A tryptophan on one strand of the target, a copper-binding protein, offered a binder its broad aromatic face, with valine, isoleucine and tyrosine side chains and several charged residues sharing the site. The binder was a nanobody, changed by one or two mutations at a time. All the structures and binding effects described here were computed, and none was measured.

Target sequence: MKLRYSFCVSLLVCLLASQWVAADDITRRATRLEPLELNAADGFSIKRYELEAGVYYRWRIQSDGLEEYKLLAPDFFRESWIDQVVVEGLEVKPMGLHAVEFDRSGQMDVWFVTIRPGTYPFYIEGLERQGFSGEFVVK

Starting nanobody: QVQLQESGGGLVQPGGSLRLSCAASGDISNVILRGWYRQSPGKQRELVATIVGEDTIYHVYSVKGRFTISRENAKNAWYLQMNSLKPEDTGVYYCHALDYDNEQSWGQGTQVTVSS

A model of the two together, with the target as the first chain:
């Protein structure tokens, strides 16, 4: 009985570890933020990111596809440099960012450098009171 | 790693000008930020100006219109032209770089003193 539990636990851990490695893009050494999940029932999975100014980050945002989500962070986007937005391996190199919008399930990666310290809201337009309000704290 | 060396600091009267230079060497192929910070006595180090990516420029508002950051790609150098200097601009000025590998580099600092 003890040997069977030990074997099963090891196999499960190996499978989970391989999935994590396969899903992560390590071509750049940006600090990977914990992914933001957009969930119609629960709102944002994370409501506060504590960041350092002058650091290169990757922000992964994932939608459940159960609502239309327009994600806004206008003060944050203005006070940071947006390097790229990646959707399905395609890279957009913007001169600035107004919003990212999900009309279906999917994932976007926002790669940015924080420039100015401050506290900056991020939210889903029209759903702020439904758990879709959060903040970046940049020090 | 990127190595940085400042020059151009000194003593100047109010209303005067200085030009700081930052020379970069080492592996500069992946540099994102090329900037200047300063530290006044009793204060934390603060951003002054930075060039991000190709030509996007950020300034702290207290220096906008008086300071101009620029770069010279052929020399791997960037500059801070400081005009209309005020006593509150006094401090140690550091050049700064960040690369796509999240490696920060700092110069050793150059003193700027604005005093009668």
């Amino acid at each position: 009985m003890k040997l069977r539990y030990s074997f099963c636990v090891s196999l499960l851990v190996c499978l989970l570890a391989s999935q994590w490695v396969a899903a992560d893009d390590i071509t750049r050494r940006a600090t990977r933020l914990e992914p933001l999940e957009l969930n119609a029932a629960d709102g944002f999975s994370i409501k506060r990111y504590e960041l350092e100014a002058g650091v290169y980050y990757r922000w992964r945002i994932q939608s459940d596809g159960l609502e239309e989500y327009k994600l806004l962070a206008p003060d944050f986007f203005r006070e940071s440099w947006i390097d790229q937005v990646v959707v399905e391996g395609l890279e957009v190199k913007p001169m600035g960012l107004h919003a990212v919008e999900f009309d279906r399930s999917g994932q976007m990666d926002v790669w940015f450098v924080t420039i100015r310290p401050g506290t900056y809201p991020f939210y889903i337009e029209g759903l702020e009171r439904q758990g879709f309000s959060g903040e970046f704290v940049v020090k | 790693q990127v190595q940085l060396q400042e020059s151009g600091g000194g003593l100047v009267q109010p209303g005067g000008s200085l030009r700081l230079s930052c020379a970069a060497s080492g592996d500069i192929s992946n540099v994102i930020l090329r900037g200047w910070y300063r530290q006044s006595p009793g204060k934390q180090r603060e951003l002054v100006a930075t060039i991000v990516g190709e030509d996007t420029i950020y300034h702290v508002y207290s220096v906008k219109g008086r300071f101009t950051i620029s770069r010279e790609n052929a020399k791997n150098a960037w500059y801070l032209q400081m005009n209309s200097l005020k006593p509150e601009d006094t401090g140690v000025y550091y050049c700064h770089a960040l690369d796509y590998d999240n490696e920060q580099s700092w110069g050793q600092g150059t003193q700027v003193t604005v005093s009668s």

Residues are numbered sequentially along each chain, without an antibody numbering scheme. In the starting model, the tryptophan, Trp81, was contacted by the binder's Ile32 in CDR1 and by Val52 and Thr56 in CDR2. The binder's Tyr58 lay against target Ile115 and Arg116, while CDR3 reached target Arg28, Arg29, Thr31, Val55, Tyr56 and Val113. Each variant was built on the incumbent, the best design up to that point, and compared with it.

As far as binding the target went, L98H in CDR3 was predicted to be highly detrimental. The binder's Leu98 had packed against target Val55 and Val113, whereas histidine settled against target Gly54 and hydrogen-bonded to its backbone. Elsewhere, binder Ile32, His59 and Tyr100 lost their contacts with target Tyr56, Arg116 and Arg28, respectively. In this setting, the new polar bond apparently could not repay the lost packing, and the starting design remained the incumbent.

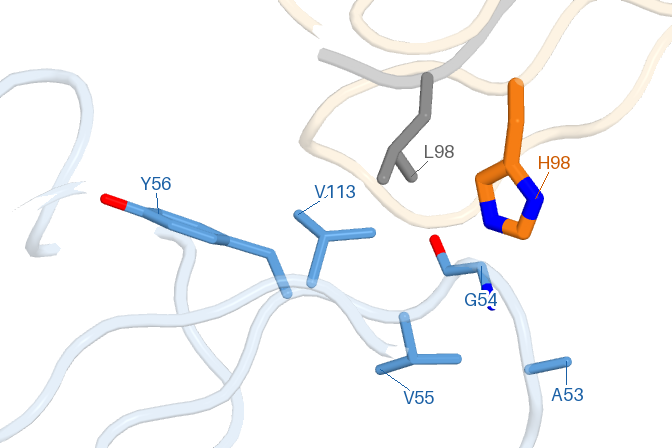
L98H is shown with target Gly54, Val55, Tyr56 and Val113, with the old side chain in gray, the new one in orange and target residues in blue. Throughout, dashed lines are the polar contacts of just the one model drawn; some don't hold up in repeat predictions, and the text doesn't count them.

Under G53M in CDR2 and Y100Q in CDR3, the modelled interface became much weaker. Methionine packed on target Trp81, which glycine had only grazed, but binder Ile32 and Thr56 lost that ring, and Ile32 also left target Val113. Glutamine gave up the tyrosine's packing on target Arg28 and Tyr56 and merely brushed Arg29. Either crowding near the tryptophan or loss of the aromatic side chain could have been responsible, and neither mutation was kept.

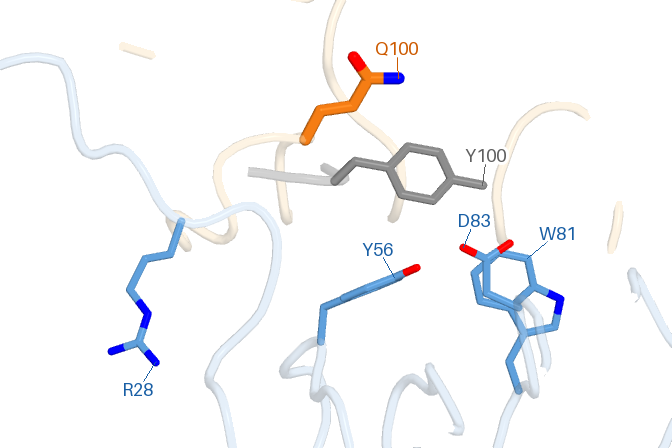
Y100Q is shown with target Arg28, Tyr56, Trp81 and Asp83.

Introduced into this binder, Y100R was a predicted improvement for binding. Arginine let go of target Arg28 but still packed on Tyr56, and it formed a salt bridge with target Asp83. Binder Leu33 and Val52 gained contact with target Ile115, and Leu33 with Gly54, although some packing on Val113 and Trp81 and a hydrogen bond to the Ser80 backbone disappeared. Arginine can lie along an aromatic ring while its tip reaches a carboxylate, which probably outweighed the like charge of target Lys93 nearby. This variant became the incumbent.

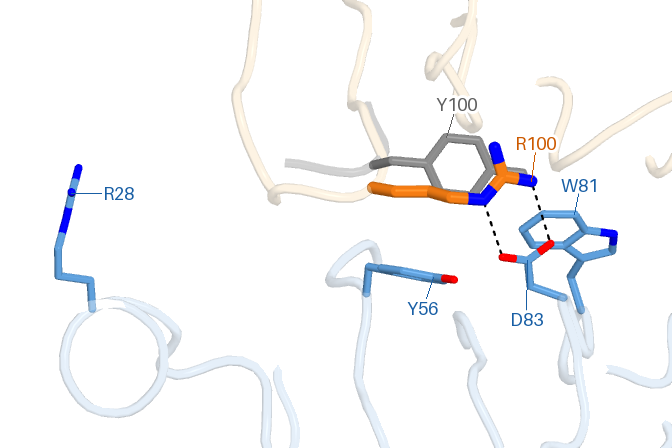
Y100R is shown with target Arg28, Tyr56, Trp81 and Asp83.

For binding, T50F in CDR2 was computed to be severely detrimental. The binder's Thr50 had rested against target Ile115, and with phenylalanine there the complex could not be modelled reliably. A large ring may not have fitted where the compact threonine did, though no contacts were available to confirm this. Thr50 stayed.

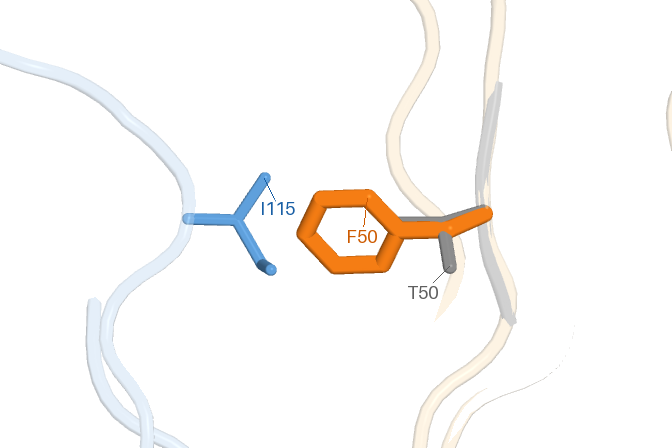
T50F is overlaid on the earlier design's pose, beside target Ile115.

With V52I in CDR2, the predicted interface became neither stronger nor weaker. Isoleucine packed on target Trp81 and Ile115 just as valine had. Both side chains are branched and nonpolar, and the extra carbon found no new partner, so the incumbent kept its valine.

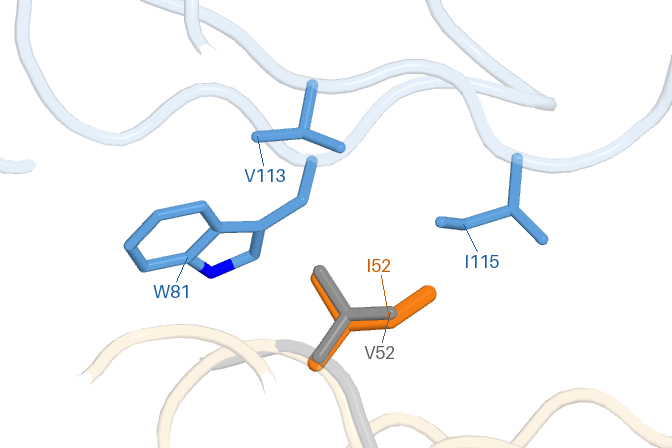
V52I is shown with target Trp81, Val113 and Ile115.

Introduced together into CDR3, L98H and D101Y improved predicted binding. Histidine again hydrogen-bonded to the backbone of target Gly54, but the leucine it replaced had by now been only skimming Gly54, Val55 and Tyr56, so there was probably less to lose than before. At binder position 101, aspartate had packed on target Arg29; tyrosine lay against both Arg28 and Arg29 and hydrogen-bonded to target Asp24. The gain could not be assigned to either mutation alone, and both entered the new incumbent. A mutation that is costly in one background can thus belong to a better design in another.

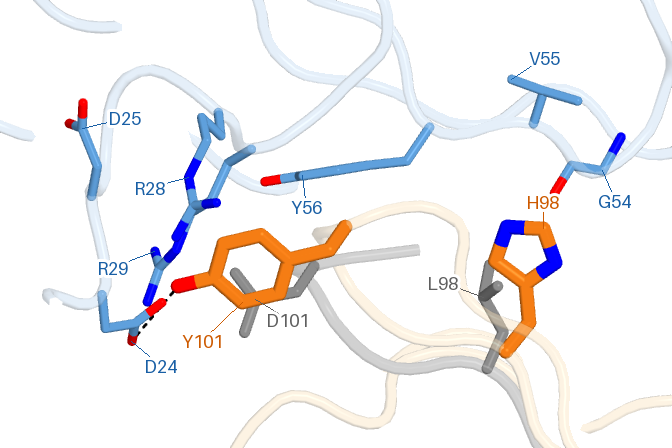
D101Y and L98H are shown with target Asp24, Asp25, Arg28, Arg29, Gly54, Val55 and Tyr56.

Where binding was concerned, N102S in CDR3 was predicted to be very harmful. The binder's Asn102 had hydrogen-bonded to target Thr31 and to the backbone of Tyr56, while also packing on that tyrosine. The serine variant yielded no dependable binding pose. An asparagine amide can bridge separate partners, and serine's shorter hydroxyl side chain presumably could not span them. Asn102 was retained.

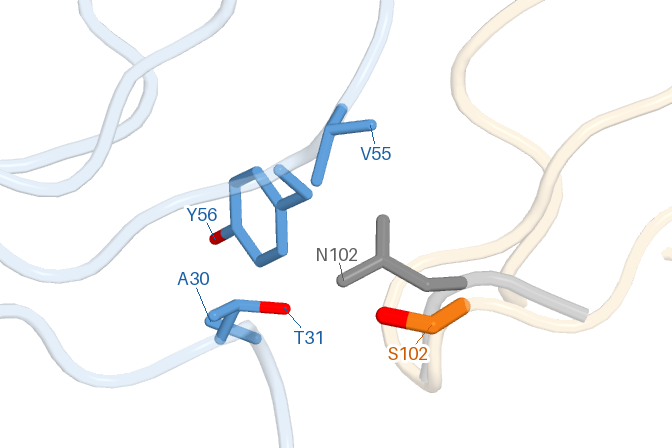
N102S is overlaid on the earlier design's pose, with target Ala30, Thr31, Val55 and Tyr56.

Under Y58I in CDR2, the interface was expected to become far weaker. The binder's tyrosine had covered target Ile115 and Arg116, and with isoleucine the model no longer placed the nanobody with confidence. Nonpolar character alone seemed insufficient here, perhaps because a flat ring has the reach and shape to lie along both side chains. The incumbent was unchanged.

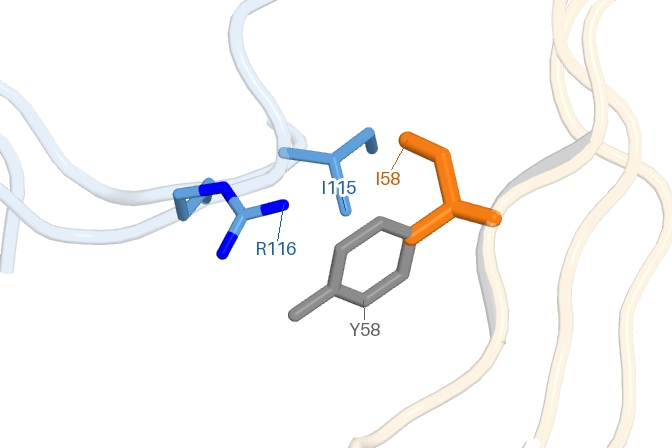
Y58I is overlaid on the earlier design's pose, with target Ile115 and Arg116.

Placed in the incumbent, Y101G was a neutral change for predicted binding. The tyrosine's hydrogen bond to target Asp24 and its packing on Arg28 and Arg29 gave way to faint contact with Ile26, Arg29 and Ala30. However, binder Asn30 and Asp99 now packed on target Ile26, and binder Glu103 formed a salt bridge with Arg29. These new contacts may have made up for the missing ring, which suggested that even a well-connected side chain can be replaceable. With nothing gained, Tyr101 stayed.

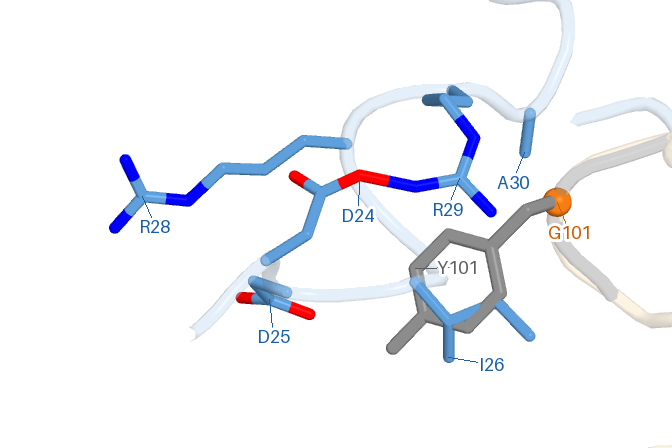
Y101G is shown with target Asp24, Asp25, Ile26, Arg28, Arg29 and Ala30.

In terms of binding, T56D in CDR2 was modelled as strongly detrimental. The binder's Thr56 had been in only marginal contact with target Trp81, yet the aspartate variant produced no trustworthy complex. One plausible reason is that a short, charged side chain is poorly suited to a spot beside a tryptophan ring and near the acidic target Glu79. The mutation was discarded.

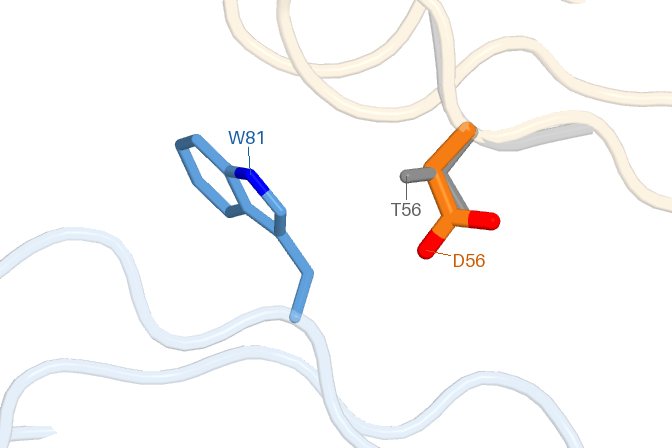
T56D is overlaid on the earlier design's pose, beside target Trp81.

With T56M, the computed interface became stronger. Where threonine had scarcely reached target Trp81, methionine packed along Glu79, Ser80 and Trp81. Binder Val52 also gained contact with target Val113, and binder Tyr101 hydrogen-bonded to the backbone of target Asp25. A long, flexible, uncharged side chain seemed able to cover surface that threonine had left unused, without the charge that aspartate brought. This variant became the incumbent.

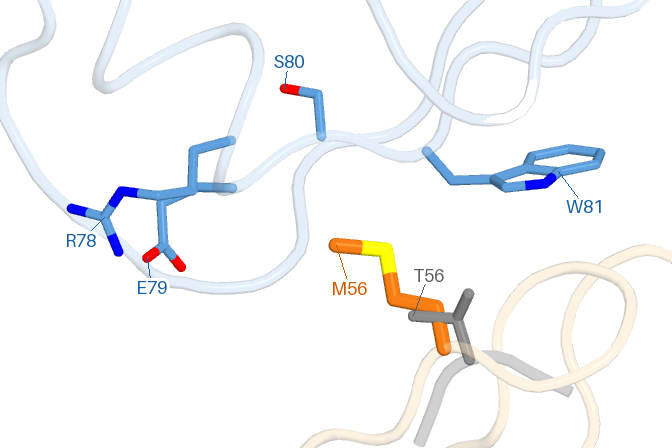
T56M is shown with target Arg78, Glu79, Ser80 and Trp81.

Introduced into this new background, V52I was again neutral for predicted binding. Valine and isoleucine each packed on target Trp81, Val113 and Ile115. This nonpolar patch appeared to accept either equally well, and Val52 remained.

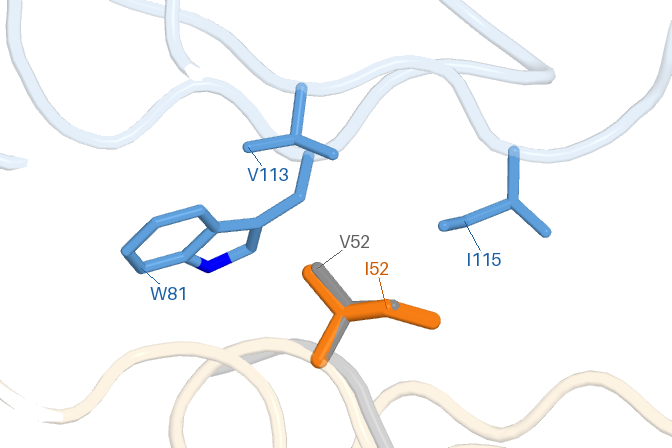
V52I is shown with target Trp81, Val113 and Ile115.

As far as binding went, M56I in CDR2 together with N102G in CDR3 was predicted to be highly detrimental. No reliable pose emerged, so the new contacts were unknown. Isoleucine lacks the reach that methionine had used along target Glu79, Ser80 and Trp81, and glycine has no amide to offer target Thr31 and Tyr56. The earlier serine result suggested that losing Asn102 could have been enough, leaving the effect of isoleucine unresolved. Neither mutation was carried forward.

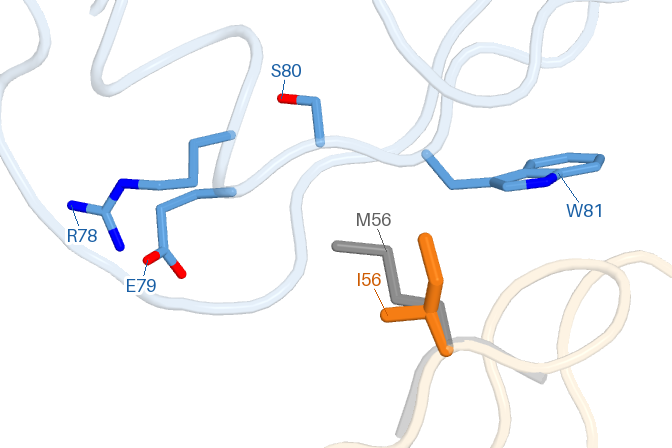
M56I is overlaid on the earlier design's pose, with target Arg78, Glu79, Ser80 and Trp81.

Under R100Y and Y101D, which restored the starting residues at these CDR3 positions, the predicted interface became much weaker. Tyrosine at 100 still packed on target Arg29 and Tyr56, but the arginine's salt bridge to Asp83 and its backbone hydrogen bond to Ala30 were gone. Aspartate at 101 made no lasting contact, whereas tyrosine had engaged target Asp25, Arg28 and Arg29. Binder Ile32 and Leu33 gained target Val113 and binder Tyr58 bonded to Glu79, but Leu33 and Thr50 left Ile115, and Val52 left Val113. The result fitted the earlier benefit of Arg100, although the two mutations could not be separated. The incumbent stood.

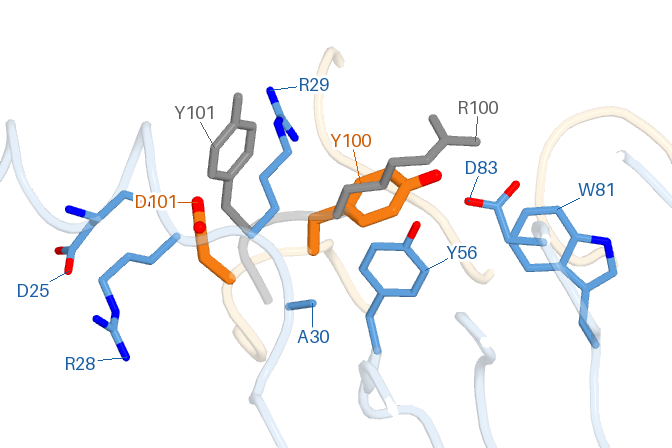
R100Y and Y101D are shown with target Asp25, Arg28, Arg29, Ala30, Tyr56, Trp81 and Asp83.

Introduced into CDR1, N30Q and L33P were a major setback for predicted binding. The binder's Asn30 had only grazed target Arg29, while Leu33 had packed on target Gly54 and Ile115. The variant could not be positioned convincingly on the target. Proline was the likelier cause, since it removes leucine's reach and constrains the backbone, but neither mutation was tested alone. Both were dropped.

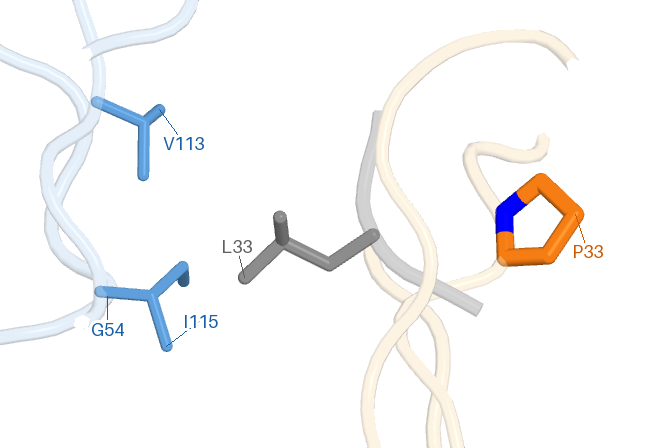
L33P is overlaid on the earlier design's pose, with target Gly54, Val113 and Ile115.

For binding the target, G53D in CDR2 was computed to be very detrimental. Aspartate packed on target Trp81, which glycine had hardly touched, but binder Val52 lost target Val113, and binder Arg100 lost both its packing on Arg29 and its backbone bond to Ala30. As in the variant containing G53M, a side chain here reached the tryptophan while contacts elsewhere disappeared. Glycine may have provided the clearance or backbone freedom the loop needed, and it was retained.

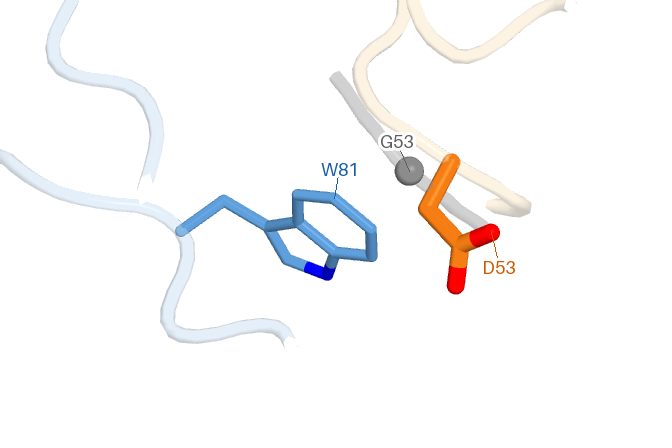
G53D is shown with target Trp81.

The best design overall carried T56M, L98H, Y100R and D101Y. It was predicted to bind far better than the starting nanobody, and its interface was modelled with confidence.

Final nanobody: QVQLQESGGGLVQPGGSLRLSCAASGDISNVILRGWYRQSPGKQRELVATIVGEDMIYHVYSVKGRFTISRENAKNAWYLQMNSLKPEDTGVYYCHAHDRYNEQSWGQGTQVTVSS

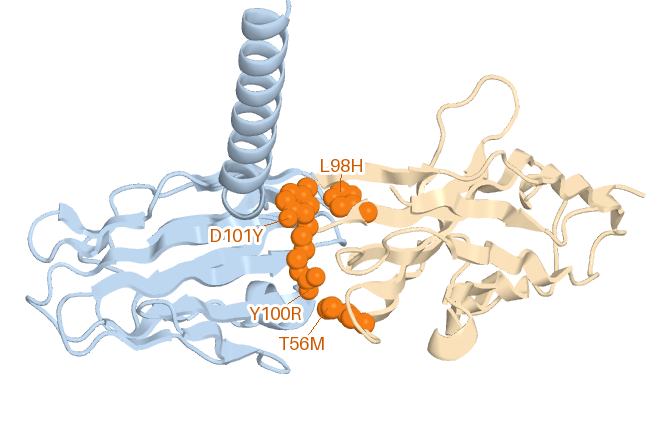
The whole final complex is shown with the target in pale blue, the binder in pale orange and the side chains that differ from the start as orange spheres.

Against this target, the predictions favored close, largely nonpolar packing over Trp81, Val113 and Ile115. On the binder, that meant Ile32 and Leu33, a compact threonine at 50, valine or isoleucine at 52, a long uncharged methionine at 56, and a tyrosine ring at 58 extending to target Arg116. In CDR3, they favored arginine at 100 to pack on target Tyr56 and pair with Asp83, and asparagine at 102 to bridge target Thr31 and the Tyr56 backbone. Histidine at 98, bonded to the target Gly54 backbone, was favored only in combination with other mutations, and position 101 then accepted tyrosine or glycine about equally. The predictions argued against a bulky ring at binder position 50, aspartate at 53 or 56, and smaller side chains at 58 or 102. Less certainly, because the evidence came from paired mutations, they also argued against methionine at 53 and proline at 33.